# Tuning a minibinder against a bacterial TRX domain protein

The target is a bacterial spermatogenesis-associated protein 20-like TRX domain-containing protein, possibly just one domain of it. Its binding site combines aromatic and aliphatic side chains from helices and strands with several charged loop residues.

Target sequence: MPNRLANETSPYLLQHANNPVDWYPWGEEALQGSKNEDKPILLSIGYSACHWCHVMERESFEDEATVLLMNEYFVSIKVDREERPDLDAVYMEAVQMLTGSGGWPMTVFLTPEGKPFYGGTYFPPVDRFNMPGFPGSLSPWPVPTETAEAKSTESQIK

The starting design is a helical minibinder of 66 residues: SAPEGLLDFLEGIADFDPDEPENIEIFRALLRILDRMIRRGDLVERARRARRRVRRKLDRALRLAQ

A model of the two together, with the target as the first chain:
């Protein structure tokens, strides 16, 4: 029942090893799997002390309907920014270009070829106050602006 | 529902994308997801409409890229 994070050493990744999302670590199996299955990548980057990373986990990644959608339509990759600061830097730049803001948790959607096409930081489980919900971030993109990012920035400072 | 949320998301990307040639791969990624929705029977009629719209945008993007 544990996903592939169970074989990792990062405390942050191990925290998610029993999550029902079929999380992969960053690596060839995940990347090749995306190409072979013709599924986009859902890339999630965070760290152990990140408050909003933990909140998003409880609200979205443990929700049964969300999990089924993620496992069916995406290859989901979880990255610990402390283990992979190189990946953190690359995808933070992509999120900033796409949304105008950055921070953690970071959620980036990639084509199987690795091209970012959507992203953000924290997504609540339902839409609220210009913040798209995580299932609702699969709703019409309400804002190509910085508003939702600004409201979630607190987790990045603490 | 989750399938409705996914389709709303895809339609949003299709609505706000500019006429940039580098978006060709993004439109192709959207078509892949929509094709999968159709194969699985997830909101088939709505997914087919979205697919046609994304296809038209892809065709436009390809023409603009020469």
């Amino acid at each position: 029942m544990p996903n592939r994070l169970a074989n990792e050493t990062s405390p942050y990744l191990l925290q998610h090893a029993n999550n029902p999302v079929d999380w992969y670590p960053w690596g060839e199996e995940a990347l090749q799997g995306s190409k072979n299955e013709d599924k986009p990548i859902l890339l999630s980057i965070g760290y152990s002390a990140c408050h909003w990373c933990h909140v998003m986990e409880r609200e979205s990644f443990e929700d049964e309907a969300t999990v089924l959608l993620m496992n069916e339509y995406f290859v989901s990759i979880k990255v610990d920014r402390e283990e992979r600061p190189d990946l953190d830097a690359v995808y933070m730049e992509a999120v900033q270009m796409l949304t105008g803001s950055g921070g953690w948790p970071m959620t980036v959607f990639l084509t199987p070829e690795g091209k970012p096409f959507y992203g953000g930081t924290y997504f609540p489980p339902v839409d609220r106050f210009n913040m798209p919900g995580f299932p609702g971030s699969l709703s019409p993109w309400p804002v190509p602006t910085e508003t939702a990012e600004a409201k979630s920035t607190e987790s990045q400072i603490k | 529902s989750a399938p409705e949320g996914l389709l709303d998301f895809l339609e949003g990307i299709a609505d706000f994308d500019p006429d940039e040639p580098e978006n060709i791969e993004i439109f192709r990624a959207l078509l892949r997801i929509l094709d999968r929705m159709i194969r699985r029977g997830d909101l088939v009629e709505r997914a087919r409409r979205a697919r046609r719209r994304v296809r038209r945008k892809l065709d436009r993007a390809l023409r603009l890229a020469q």

All structures and binding changes here come from computer prediction, not from experiments. Each step mutates the binder, starting from the best design so far, called the reference.

## 1. Arg32→Ala

Binder Arg32, on helix 2, touches target Pro112 and forms salt bridges with Asp38 and Glu113. Does Arg32→Ala improve, impair or maintain binding?

It likely improves it, and becomes the reference. Ala32 keeps only the Asp38 contact, but the binder shifts, bringing its Phe16 against target Phe117 and its Glu25 against target Thr111. Removing the long side chain may allow a better overall fit.

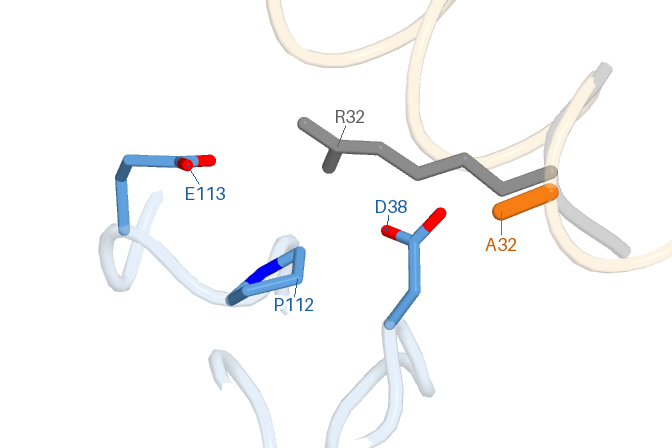
Arg32→Ala, with the old side chain in gray, the new one in orange and target Asp38, Pro112 and Glu113 in blue. Only one of the repeated predictions is pictured each time, with dashes for its possible hydrogen bonds; the discussion ignores those that don't recur across predictions.

## 2. Arg36→Phe

Binder Arg36 forms a salt bridge with target Glu72, hydrogen-bonds to the Glu37 backbone, and lies against Tyr73 and the like-charged Lys39. Does Arg36→Phe make the design bind better?

No, predicted binding is far worse. The variant finds no reliable placement, plausibly because a phenyl ring supplies neither the charge nor the hydrogen bond.

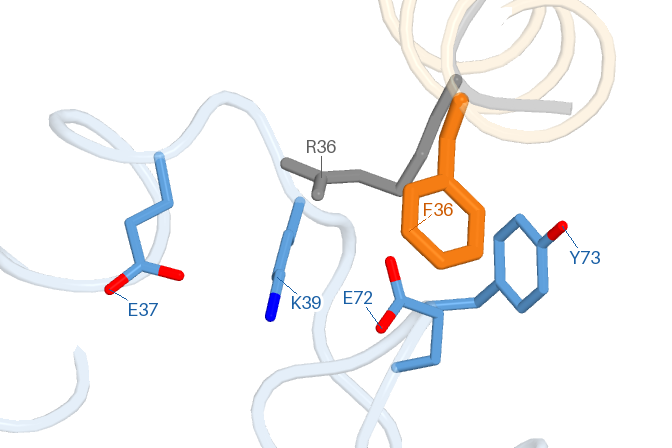
Arg36→Phe laid onto the earlier pose, beside target Glu37, Lys39, Glu72 and Tyr73.

## 3. Glu22→Lys + Ala29→Phe

Binder Glu22 grazes target Lys115, and binder Ala29 rests on target Thr111. With lysine and phenylalanine in their places, is binding up, down or flat?

Sharply down, in the prediction, with no dependable binding mode. Lys22 may repel Lys115, or Phe29 may be too bulky, but this step cannot separate them.

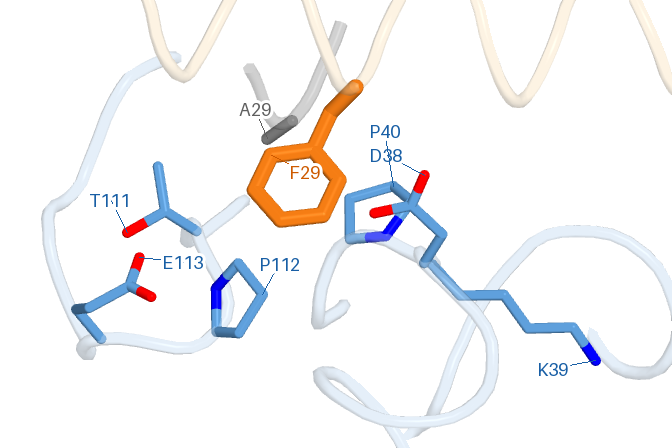
Ala29→Phe among target residues including Pro40, Thr111 and Pro112.

## 4. Leu6→Met + Glu25→Asp + Leu30→Asn + Ala32→Val

Binder Leu6 nestles against target Leu69, Tyr73 and Phe74. On helix 2, Glu25 meets target Thr111, Glu113 and Lys115, Leu30 brushes target Phe117, and Ala32 touches target Asp38. Is this variant better, worse or the same?

Far worse in predicted binding, and its position is uncertain. Polar Asn30 beside an aromatic ring is one suspect among the four.

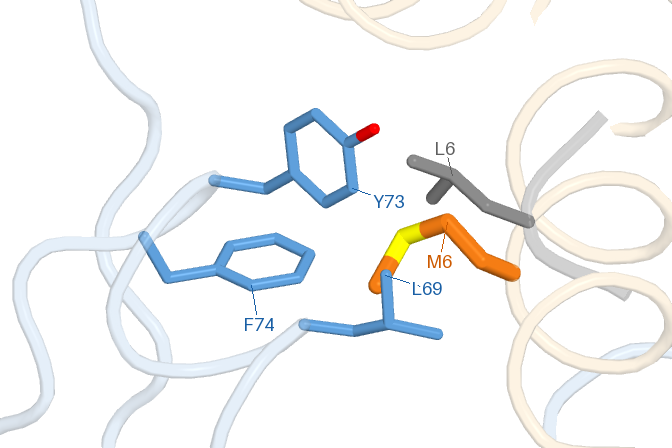
Leu6→Met beside target Leu69, Tyr73 and Phe74.

## 5. Ile26→Val

Binder Ile26 leans on target Lys115 and Phe117. How does Ile26→Val bind compared with the reference?

It is predicted to bind more tightly, and is carried forward. Val26 keeps both partners, binder Glu22 gains a backbone hydrogen bond with Lys115, and binder Phe16 moves from target Phe117 to Trp141. Trimming a methyl group may let helix 2 settle more comfortably.

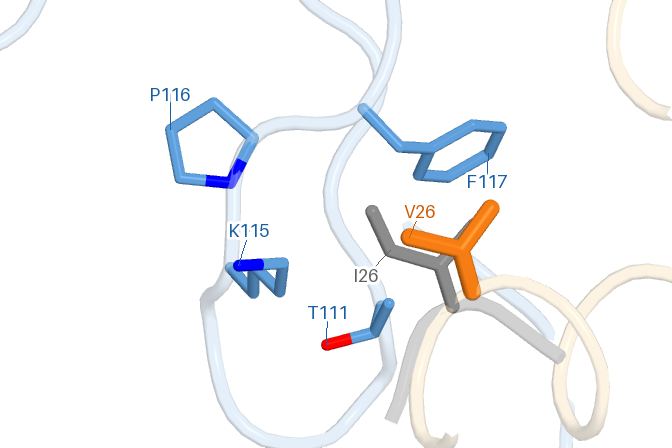
Ile26→Val with target Thr111, Lys115, Pro116 and Phe117.

## 6. Ser1→Leu + Glu4→Gln + Phe16→Leu + Glu25→Tyr

In the binder, Ser1 skims target Gly136, Glu4 has no steady partner, Phe16 touches target Trp141, and Glu25 lies by target Lys115 and the like-charged Glu113. Are these mutations likely to hurt the interaction?

Yes, they are predicted to hurt it badly. In a shifted pose, Leu1 reaches target Asp127 and Tyr25 meets Thr111 and Glu113, while Gln4 and Leu16 make no lasting contact. Binder Glu22 loses its backbone hydrogen bond. The lost contacts may outweigh any relief of charge repulsion.

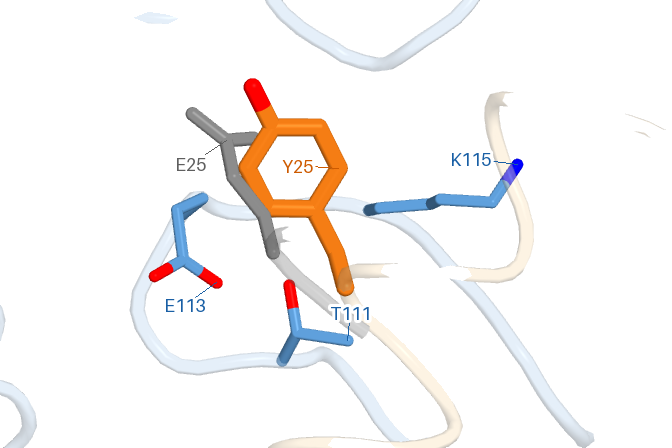
Glu25→Tyr beside target Thr111, Glu113 and Lys115.

## 7. Arg36→Thr

Binder Arg36 still links target Glu72 and the Glu37 backbone while lying along Lys39 and Tyr73. Would you estimate that Arg36→Thr improves, impairs or maintains binding?

It likely impairs it severely, as no convincing complex is predicted. Threonine is polar, but uncharged and probably too short to span these partners.

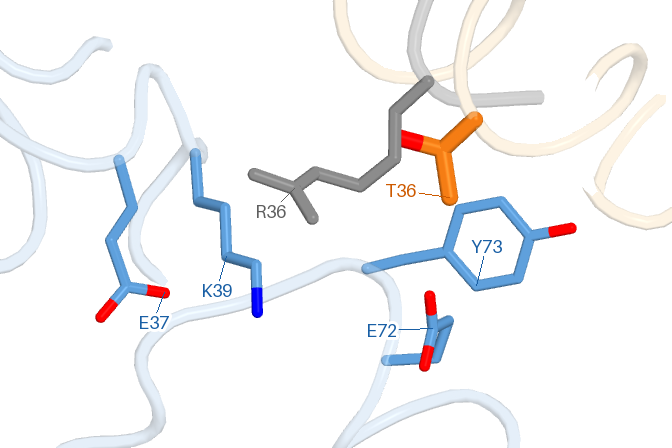
Arg36→Thr with target Glu37, Lys39, Glu72 and Tyr73.

## 8. Phe9→Met + Phe16→Tyr

Binder Phe9, on helix 1, contacts target Phe109, Tyr118 and Leu138, while Phe16, in the following loop, touches target Trp141. Does this pair of mutations help?

Yes, predicted binding goes up, and both join the reference. Met9 retains Phe109 and Tyr118, and Tyr16 hydrogen-bonds to the backbone of target Phe117. Binder Glu25 gains a hydrogen bond to target Thr111, while binder Glu22 loses its backbone bond. Either methionine's flexibility or tyrosine's hydroxyl could be responsible.

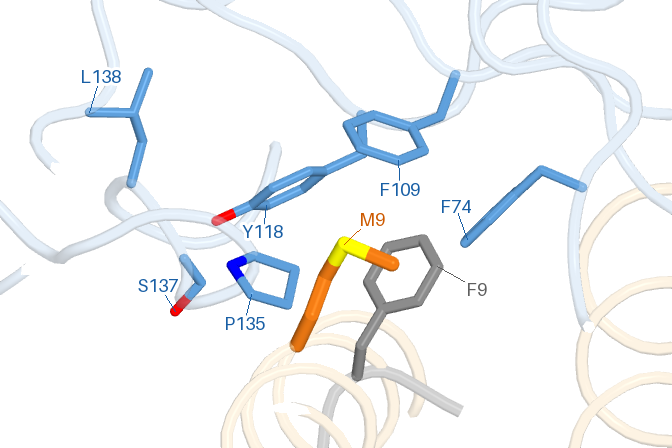
Phe9→Met among target residues including Phe109, Tyr118 and Leu138.

## 9. Asp8→Asn

Binder Asp8, on helix 1, has no stable contact with the target. Does Asp8→Asn send binding up or down, or leave it flat?

Flat, by prediction, so the reference stays. The pose shifts and Asn8 brushes target Leu138 and Ser139, apparently too lightly to matter.

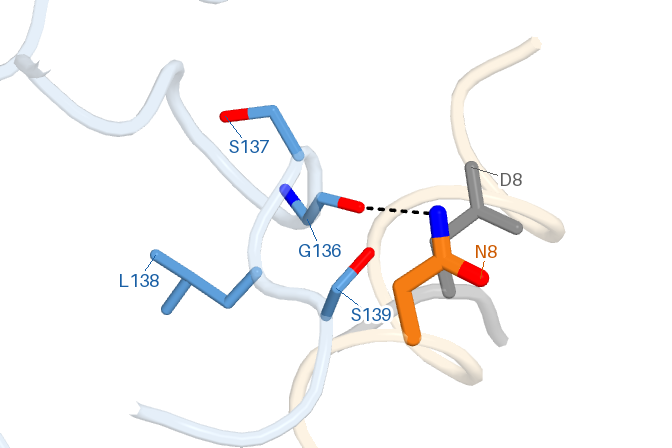
Asp8→Asn near target Gly136, Ser137, Leu138 and Ser139.

## 10. Gly12→Met

Binder Gly12, a helical turn further along, also lacks a steady partner. Is Gly12→Met better, worse or the same for binding?

About the same, as computed, and it is not kept. Met12 reaches target Pro140, Trp141 and Val143, and binder Glu22 regains its backbone bond. However, the binder shifts, and its Tyr16 and Glu25 lose their hydrogen bonds, so gains and losses may cancel.

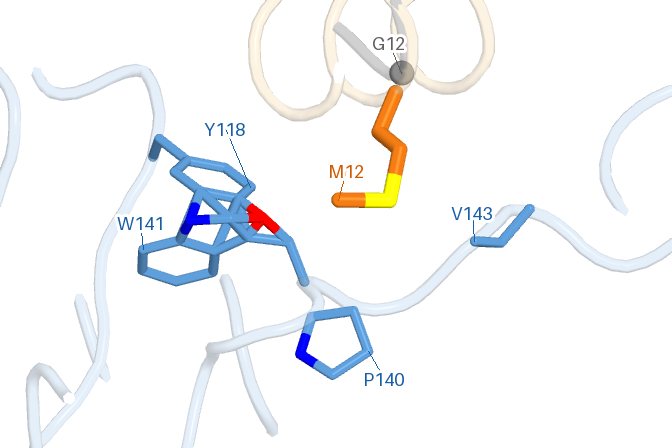
Gly12→Met, with the old binder laid onto the new pose, near target Tyr118, Pro140, Trp141 and Val143.

## 11. Gly5→Ser + Tyr16→Ile + Val26→Met + Arg36→Leu

In the binder, Gly5 grazes target Pro135 and Gly136, Tyr16 bonds to the target's Phe117 backbone, Val26 touches target Lys115 and Phe117, and Arg36 holds target Glu37 and Glu72. How does this variant compare with the reference?

It is expected to bind far more weakly, with no trustworthy pose. Ile16 and Leu36 cannot make side-chain hydrogen bonds, which may explain much of the loss.

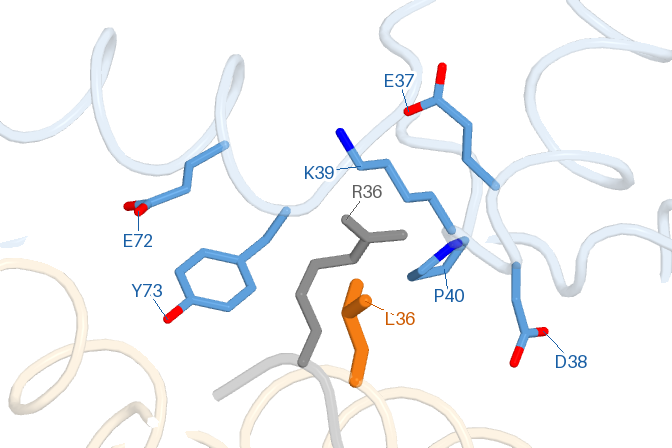
Arg36→Leu among target residues including Glu37, Lys39, Glu72 and Tyr73.

## 12. Met9→His + Glu22→Val + Arg36→Met + Arg40→Ile

Binder Met9 sits against target Phe109 and Tyr118. Salt bridges join binder Glu22 to target Lys115, and binder Arg36 and Arg40 to target Glu72. Is replacing all four likely to hurt?

Yes, predicted binding falls steeply, and the binder cannot be placed reliably. Removing the salt bridges and putting polar histidine against aromatic rings could both contribute.

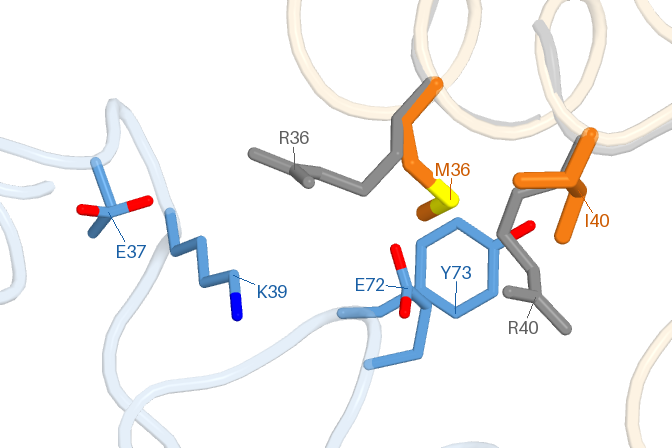
Arg36→Met + Arg40→Ile laid onto the earlier pose, beside target Glu37, Lys39, Glu72 and Tyr73.

## 13. Ala2→Leu + Asp15→Glu + Asn23→Pro + Arg36→Leu

In the binder, Ala2 touches target Ala65 and Leu69, Asp15 has no regular partner, Asn23 skims target Lys115, and Arg36 bridges target Glu37 and Glu72. Do these mutations improve, impair or maintain binding?

They likely impair it greatly, and no clear pose is predicted. Losing Arg36 may be enough, as in steps 2 and 7, though Pro23 could also disturb helix 2.

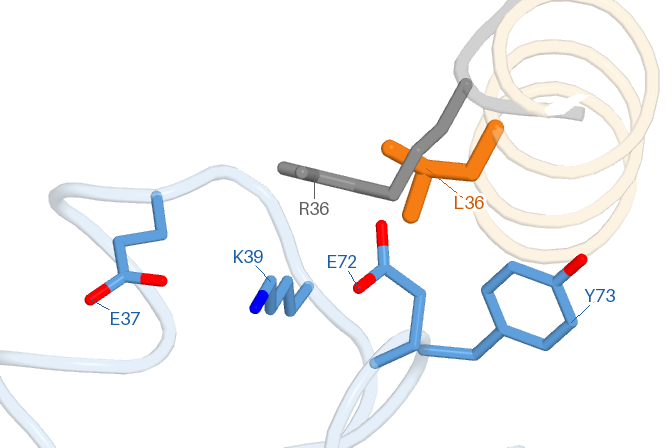
Arg36→Leu beside target Glu37, Lys39, Glu72 and Tyr73.

## 14. Ala2→Pro + Asp8→Asn + Gly12→Met + Ile13→Val

Along binder helix 1, Ala2 meets target Ala65 and Leu69, Asp8 and Gly12 lack steady contacts, and Ile13 rests on target Phe117 and Tyr118. Does this variant bind better?

Yes, predicted binding rises, and it becomes the reference. Pro2 adds target Thr66, Asn8 stays unengaged, Met12 grazes Tyr118, and Val13 keeps both aromatic partners. The pose shifts, and binder Tyr16 now also lies against Phe117. Proline often suits a helix start, and valine may ease the fit. Asn8 and Met12 were each neutral alone, but could contribute in combination.

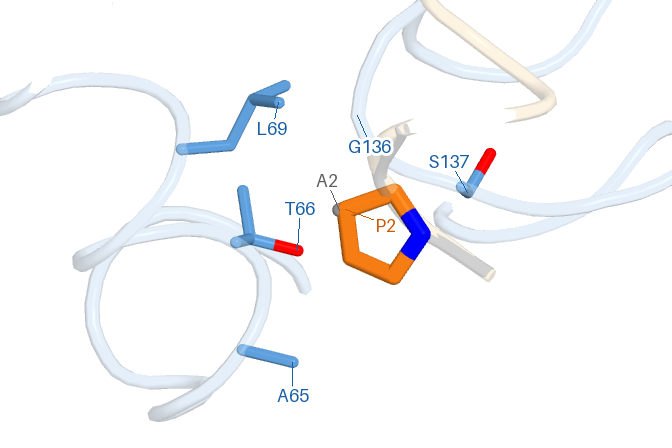
Ala2→Pro, with the old binder laid onto the new pose, near target Ala65, Thr66 and Leu69.

## 15. Arg40→Lys

Binder Arg40 forms a salt bridge with target Glu72. Up, down or flat: what does Arg40→Lys do to binding?

Predicted binding is flat, so Arg40 stays. Lys40 preserves the bridge, while binder Arg36 moves its hydrogen bond from the backbone of target Glu37 to that of Glu72. Either positive side chain seems adequate at position 40.

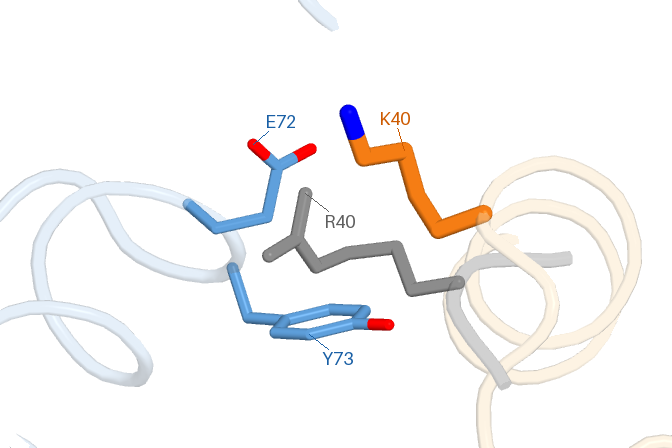
Arg40→Lys beside target Glu72 and Tyr73.

## 16. Val13→Lys

Binder Val13 lies against target Phe117 and Tyr118. Is Val13→Lys better, worse or the same as the reference?

Much worse, in the prediction. Lys13 keeps Tyr118 but loses Phe117, and a new contact between binder Ile33 and target Tyr73 does not compensate. A charge is probably costly on this aromatic patch.

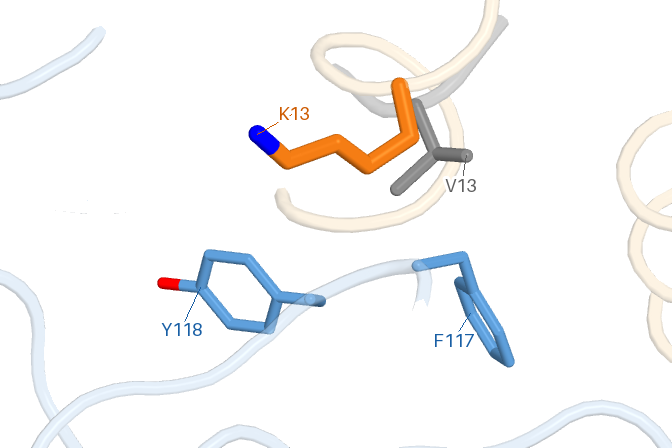
Val13→Lys with target Phe117 and Tyr118.

## 17. Pro2→Ser + Met12→Leu + Arg36→Lys + Arg56→Asp

In the binder, Pro2 covers target Ala65, Thr66 and Leu69, Met12 brushes target Tyr118, and Arg36 bonds to target Glu37 and Glu72. Arg56, on helix 3, has no steady target partner. How does this variant bind compared with the reference?

It is predicted to bind far more weakly. Ser2 only skims target Leu69 and Pro135, and Leu12 grazes target Val143. Lys36 keeps the salt bridge but loses the backbone hydrogen bond, while binder Ile33 gains target Tyr73. Positions 2 and 36 are plausible causes, though neither is isolated.

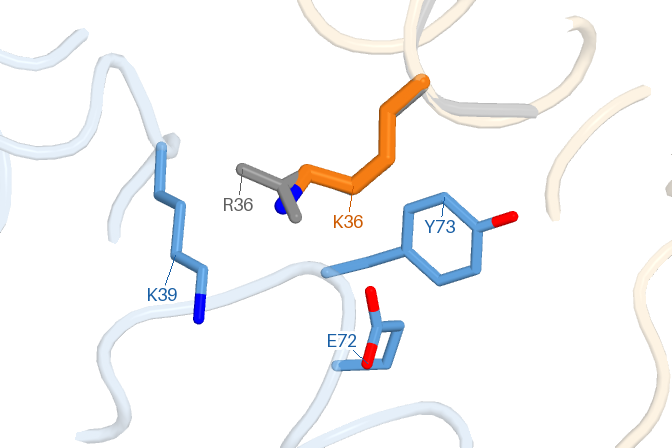
Arg36→Lys, with the old binder laid onto the new pose, beside target Lys39, Glu72 and Tyr73.

## What this target wants from a binder

The best design comes from step 14 and is predicted to bind far better than the start, with a confidently modelled interface. It carries Ala2→Pro + Asp8→Asn + Phe9→Met + Gly12→Met + Ile13→Val + Phe16→Tyr + Ile26→Val + Arg32→Ala.

Final sequence: SPPEGLLNMLEMVADYDPDEPENIEVFRALLAILDRMIRRGDLVERARRARRRVRRKLDRALRLAQ

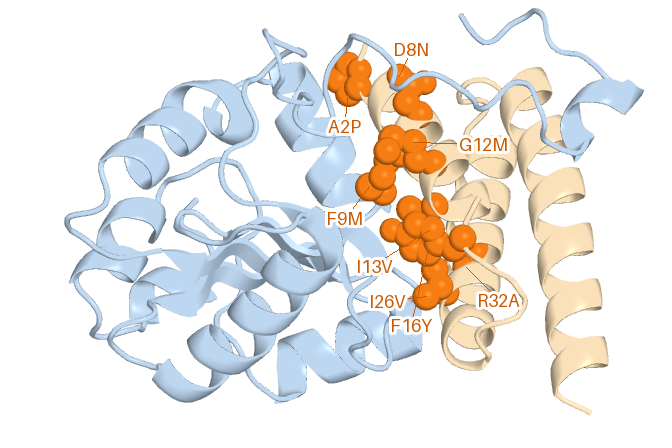
The final complex, with the target in pale blue, the binder in pale orange and side chains that differ from the start as orange spheres.

The predictions favor a nonpolar binder face of modest side chains. Pro2 and Leu6 cover the area around target Leu69, while binder Met9, Val13, Val26 and Leu30 cover target Phe109, Phe117 and Tyr118. Binder Ile33 and Met37 extend this face to target Pro40 and Tyr73. Smaller residues are favored at binder positions 26 and 32, even at the cost of salt bridges at 32.

Among polar contacts, the clearest preference is for arginine at binder position 36, where it reaches both target Glu72 and the Glu37 backbone. Position 40 accepts arginine or lysine. Binder Tyr16, Glu25 and Asp42 hydrogen-bond to target Phe117, Thr111 and Tyr73 respectively, and binder Glu22 pairs with target Lys115, though none of these four is tested alone.

The predictions argue against replacing Arg36 or putting lysine at position 13, and more tentatively against bulk at 29. Extra contacts from positions 8 or 12 bring no predicted gain by themselves.